User: What surface does this minibinder cover on its target, a bacterial sulfurtransferase?

Target: MDVIETDAEGYLRDLSQWSRDVAKRIARDAGVTLGPDHWRLIGVVRDFYGETGVSPAMRPLVKLARERLGDEFGSSIALMRLFPGNPAKLVAKVGGLPRPTNCL

Starting binder: YILLRIVERVLEEFRRRGIFAAEVVEEMLRWVRRYFRRFGGLFDEEDLLETILQRARTVQEEYVRRHGIPPEYVDRDVRLFKEAVEREMRNQ

Reply: The 92-residue binder lies across a helical patch that includes target F48, T52 and P60, bordered by the charged E51, R59, K63 and E67. It also reaches target loops at V54 and T101 to L104. Binder helices 2 and 3 and their connecting loop supply most contacts. All structures and outcomes here are computed predictions, with nothing measured experimentally.

Each variant is compared with the parent sequence, meaning the best design so far. Substitutions are always in the binder.

User: What does R57Y+K82R do?

Reply: It is predicted to be neutral, so the parent sequence stays. Binder Y57 rests against target C103, which the arginine only grazes, and R82 meets target L104 as the lysine does. Meanwhile, binder E50 loses its contact with that leucine, so gain and loss may cancel.

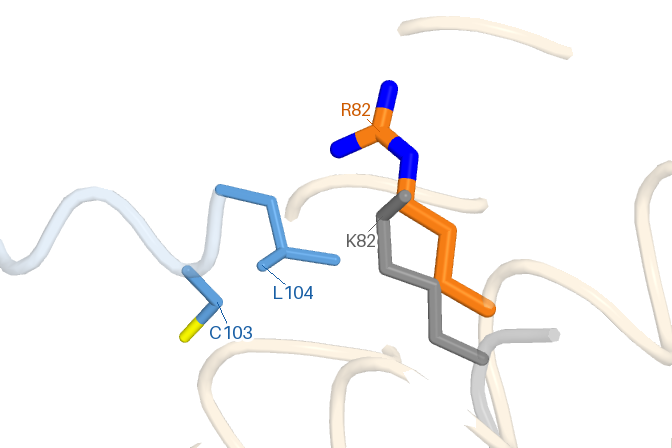
K82R beside target C103 and L104, with the old side chain gray, the new one orange and target residues blue. Only one of the repeated predictions is pictured each time, with dashes for its possible hydrogen bonds; the text follows the consensus of the predictions, so the two can differ.

User: And F43L+E86L?

Reply: This pair is predicted to be strongly damaging and is dropped. In the binder's loop, F43 lies against target F48, P60 and K63, whereas leucine reaches only K63. Position 86, in helix 4, has no stable contact either way. Losing the broad aromatic ring is the likelier cause, despite new contacts along helix 3, though neither substitution is tested alone.

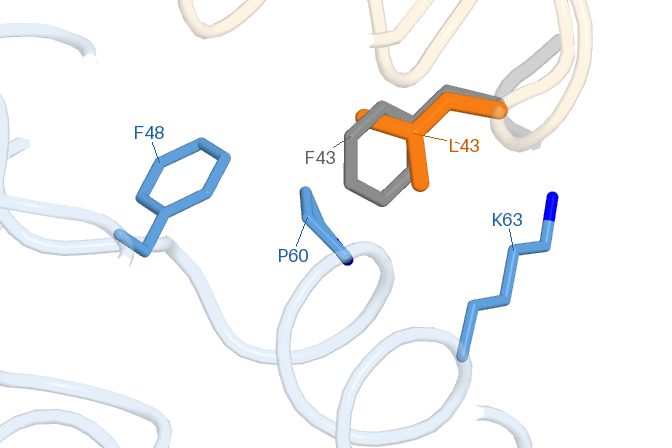
F43L with target F48, P60 and K63.

User: How does E50D+E83D fare?

Reply: It is predicted to be highly advantageous and becomes the parent sequence. In binder helix 3, E50 simply touches target L104. D50 keeps that contact, adds target N102 and hydrogen bonds to the backbone of target C103 and L104. The shorter side chain plausibly places its carboxylate where the backbone NH groups can reach it. Binder F39 also gains target L64. E83D is carried along with no lasting contact, its contribution unknown.

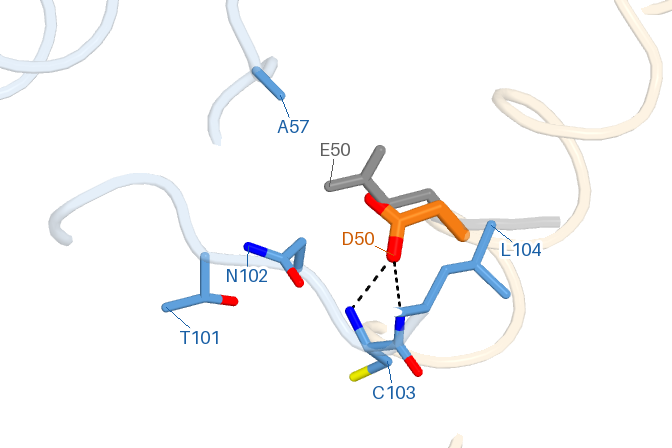
E50D with target A57 and T101 to L104.

User: What about W31L+R55Q?

Reply: The variant is predicted to be deleterious and is set aside. W31, in binder helix 2, covers target T52 and hydrogen bonds to its backbone, while leucine has no side-chain donor and hardly reaches it. Binder Q55 forms its own bond to that backbone and contacts target V54, both of which R55 only skims. Apparently this cannot compensate, especially as binder D47 also loses packing against target R59 and P60.

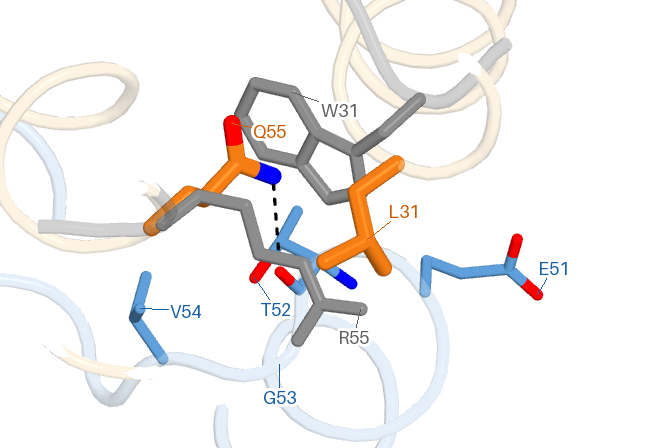
R55Q and W31L with target E51, T52, G53 and V54.

User: What happens with L42Q+L53M+Q54K+E86D?

Reply: Together they are predicted to be severely damaging, and none is kept. Binder Q54 hydrogen bonds to target T101, and lysine stays close without those bonds. Binder M53 keeps target C103 but loses L104, as do binder E46 and L49 in the case of that leucine. Q42 trades packing against target K63 for a hydrogen bond to E67, and binder D86 has no stable contact. A looser hold on the target's terminal loop may be responsible.

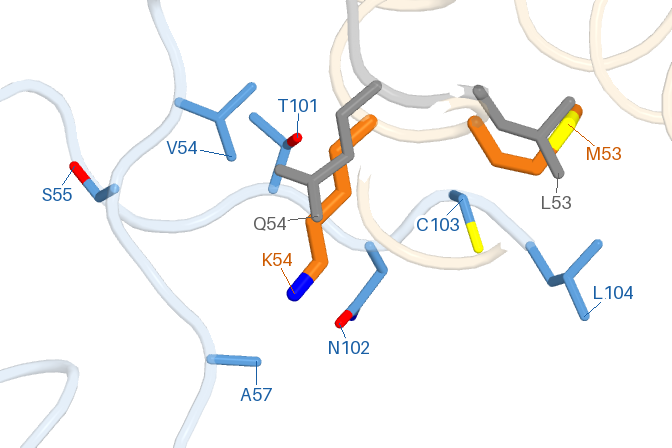
Q54K and L53M near target V54 and T101 to L104.

User: And W31N+D50Y?

Reply: This is predicted to be damaging, so the parent sequence stands. Binder N31 lacks the tryptophan's backbone bond to target T52 and scarcely reaches it. Binder Y50 contacts target A57 and N102 and bonds to the T101 backbone, but gives up the aspartate's bonds to C103 and L104. Either loss could matter, even with new backbone bonds from binder Y35 and Q54.

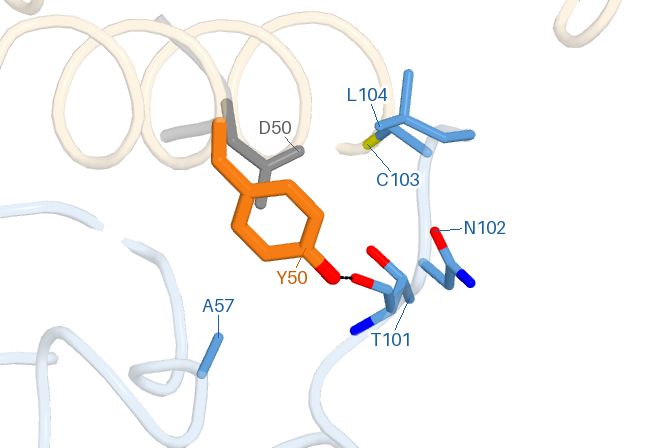
D50Y with target A57 and T101 to L104.

User: What comes of F39Q+D47Q+D50M+R55T?

Reply: It is predicted to be strongly deleterious and is discarded. The binder cannot be placed reliably, so its new contacts are unknown. In the parent sequence, F39 sits against target F48, T52 and L64, D47 forms salt bridges with target R59 and K63, and D50 bonds to the target backbone, while R55 is marginal. Removing a ring and both carboxylates probably undoes several anchors at once.

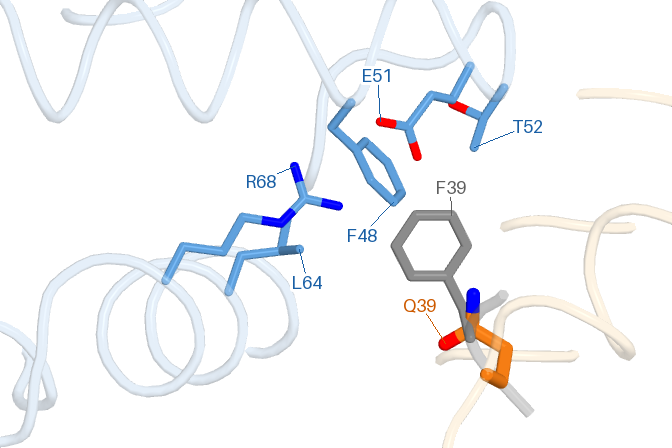
F39Q, laid onto the parent's pose, near target F48, E51, T52, L64 and R68.

User: How about F39L+E86W?

Reply: This too is predicted to be very damaging and is not retained. Again no trustworthy arrangement emerges. Leucine may be too small to replace binder F39 against target F48, T52 and L64, although a bulky tryptophan at binder position 86, near target L104, could also interfere.

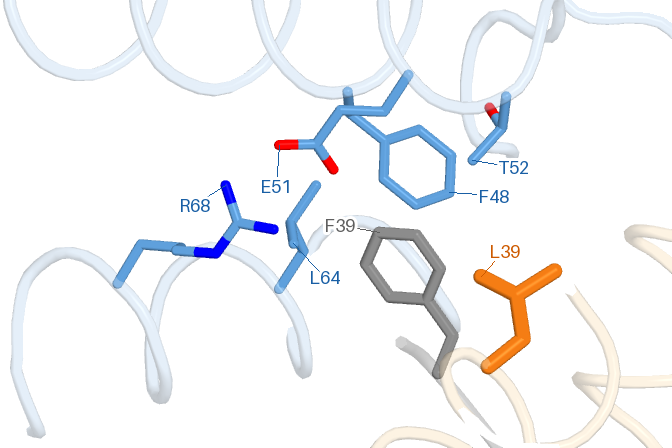
F39L with target F48, E51, T52, L64 and R68.

User: What does R57K+E86L do?

Reply: The pair is predicted to be beneficial, and both substitutions enter the parent sequence. Binder R57 and E86 only brush target C103 and L104, respectively, and their replacements make no persistent contact. Binder F39 also loses target L64. The contacts do not explain this gain.

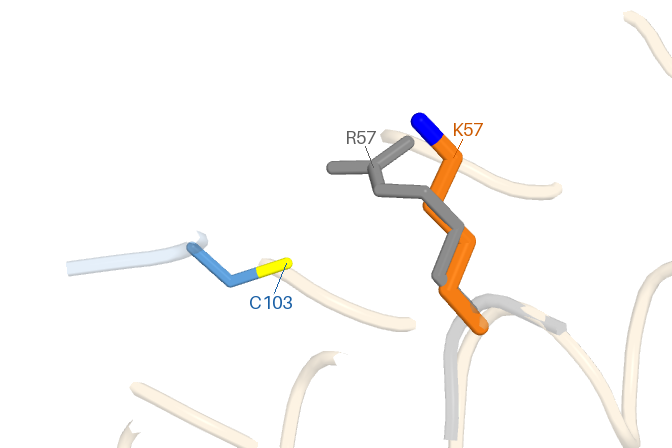
R57K beside target C103.

User: And L42I+R55E?

Reply: It is predicted to be highly deleterious, leaving the parent sequence unchanged. Binder I42 retains the leucine's contact with target E67 and adds K63, while position 55 stays at the fringe of target T52 and V54. Such small shifts do not account for the result. Charge reversal in an already acidic helix is one possible cause.

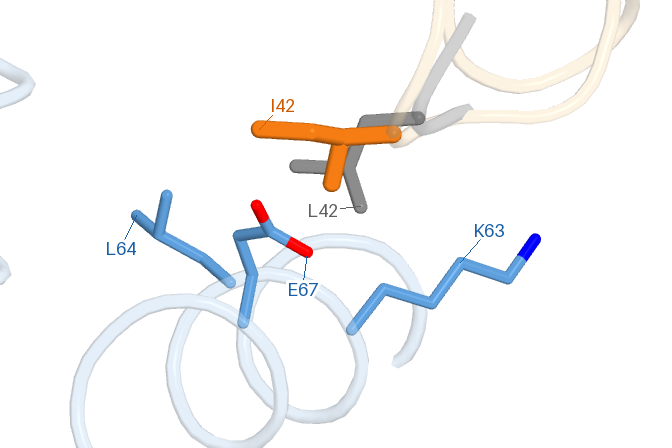
L42I with target K63, L64 and E67.

User: What about F39Y+K82G?

Reply: This variant is predicted to be tolerated, without a gain, and is not adopted. Binder Y39 keeps a ring against target F48 and T52, reaches L64 and adds hydrogen bonds to E51 and R68. Glycine removes binder K82's contact with target L104, which binder E46 also loses. The effects may offset each other, or both may be small.

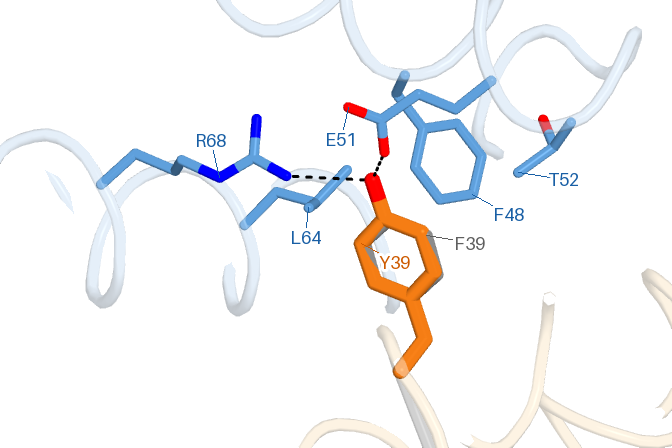
F39Y with target F48, E51, T52, L64 and R68.

User: And F39Y+D50S?

Reply: That combination is predicted to be deleterious and is dropped. Binder Y39 again bonds to target E51 and R68. Binder S50 bonds to target N102 and touches L104, but lacks the aspartate's backbone bonds to C103 and L104. Since F39Y is tolerated alongside K82G, suspicion falls on the serine.

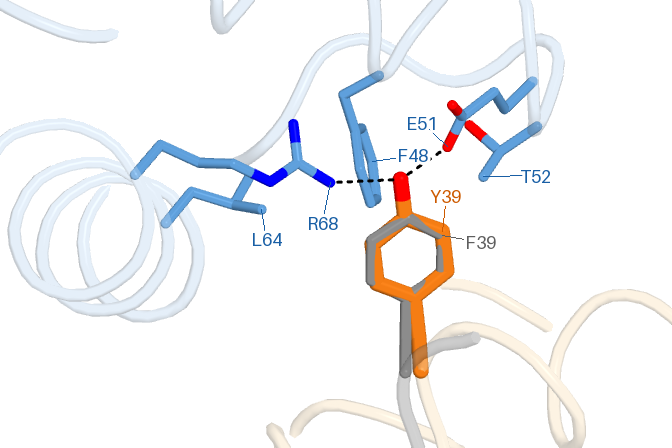
F39Y in this variant, among target F48, E51, T52, L64 and R68.

User: How does F43M+D50S compare?

Reply: It is predicted to be severely damaging, so the parent sequence holds. Serine gives up the same backbone bonds. Binder M43 keeps target P60 and K63 and adds L64, but loses F48, just as leucine does. Both variants that replace binder F43 fare very poorly, suggesting that its ring-to-ring contact matters.

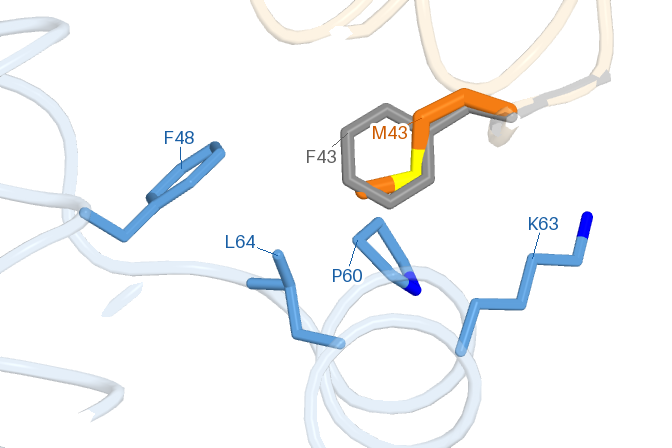
F43M with target F48, P60, K63 and L64.

User: What happens with D44Y+L48Q+T51I+L80R?

Reply: The set is predicted to be advantageous, and all four join the parent sequence. In the binder loop, Y44 replaces salt bridges to target R59 and K63 with packing against those long side chains. In helix 3, I51 extends the threonine's contact with target V54 to P60, a sensible nonpolar match. Binder positions 48 and 80 have no steady contact before or after. Added packing may outweigh the weakened contacts of binder D50 and L53 with the target's terminal loop, including the lost bond to L104, but no single substitution can be credited.

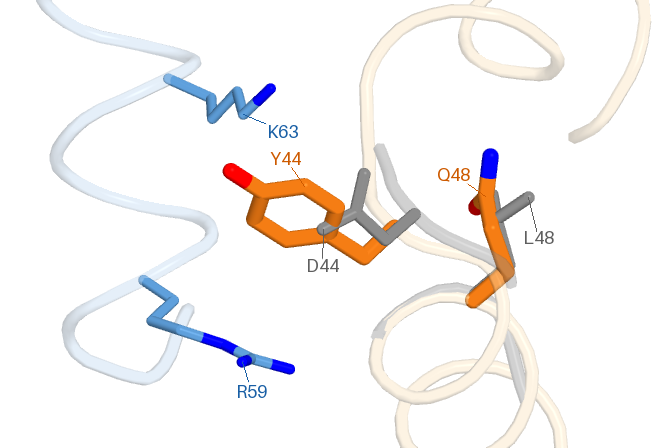
D44Y and L48Q with target R59 and K63.

User: And R38K+L42F+L53E+K82L?

Reply: These are predicted to be damaging and are left out. Binder K38 loses the arginine's salt bridge to target E51, E53 leaves target C103, and L82 leaves target L104. Binder D50 also loses its backbone bond to target C103. Binder F42 spreads from target E67 onto K63 and L64, seemingly too little to compensate.

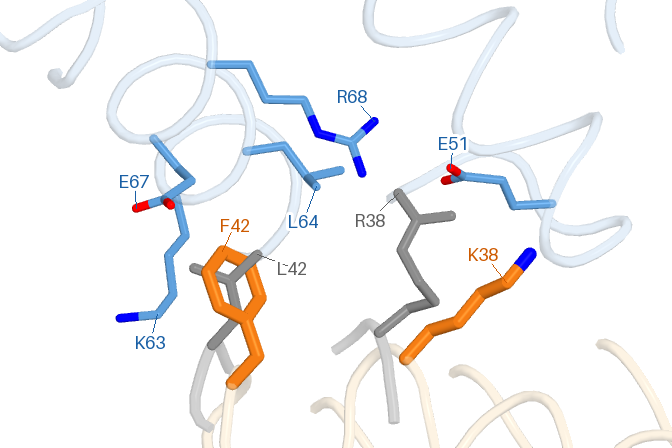
L42F and R38K with target E51, K63, L64, E67 and R68.

User: What does Y44E+E46V do?

Reply: It is predicted to be neutral, and the parent sequence stays. Binder E44 swaps the tyrosine's packing for a salt bridge to target K63. Binder V46 loses the salt bridge to target R59 and only grazes L104. This edge of the interface appears to accept different chemistries.

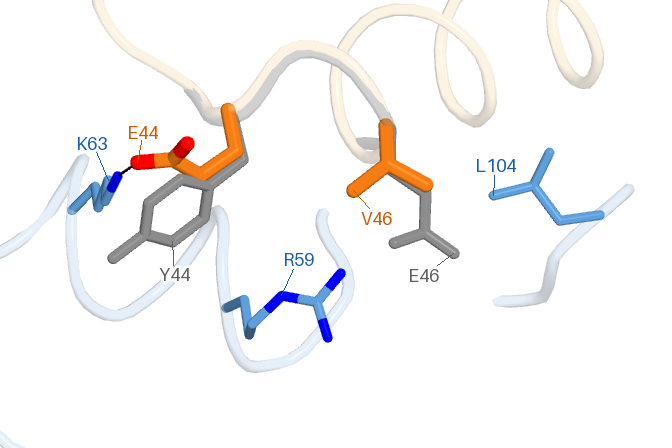
Y44E and E46V with target R59, K63 and L104.

User: Which design is best overall?

Reply: The best carries D44Y+L48Q+E50D+T51I+R57K+L80R+E83D+E86L. That combination is predicted to be highly beneficial relative to the start, with a confidently modelled interface.

Final binder: YILLRIVERVLEEFRRRGIFAAEVVEEMLRWVRRYFRRFGGLFYEEDQLDIILQRAKTVQEEYVRRHGIPPEYVDRDVRRFKDAVLREMRNQ

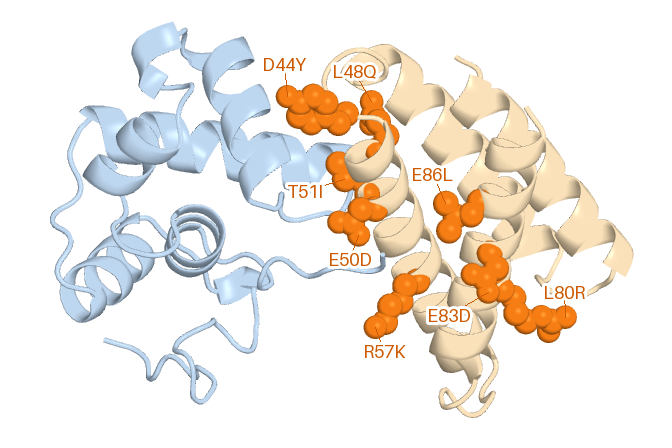
The final complex, with the target pale blue, the binder pale orange and side chains that differ from the start as orange spheres.

User: What does this target want from a binder?

Reply: The predictions favor aromatic rings at binder positions 39 and 43 against target F48: phenylalanine at both, with tyrosine tolerated at 39. They also favor side chains that hydrogen bond to the target backbone, namely W31 to target T52, D50 to target C103 and Q54 to target T101. Around these, the best design pairs R38 with target E51 and D47 with target R59, and sets nonpolar I51 against target V54 and P60. Binder position 44 accepts tyrosine or an acidic residue.

Because substitutions come in groups, these preferences are inferences. The predictions argue against nonaromatic replacements at binder positions 31, 39 and 43, replacing D50, combining L42I with R55E, and changes that strip the backbone bonds to target T101 or C103.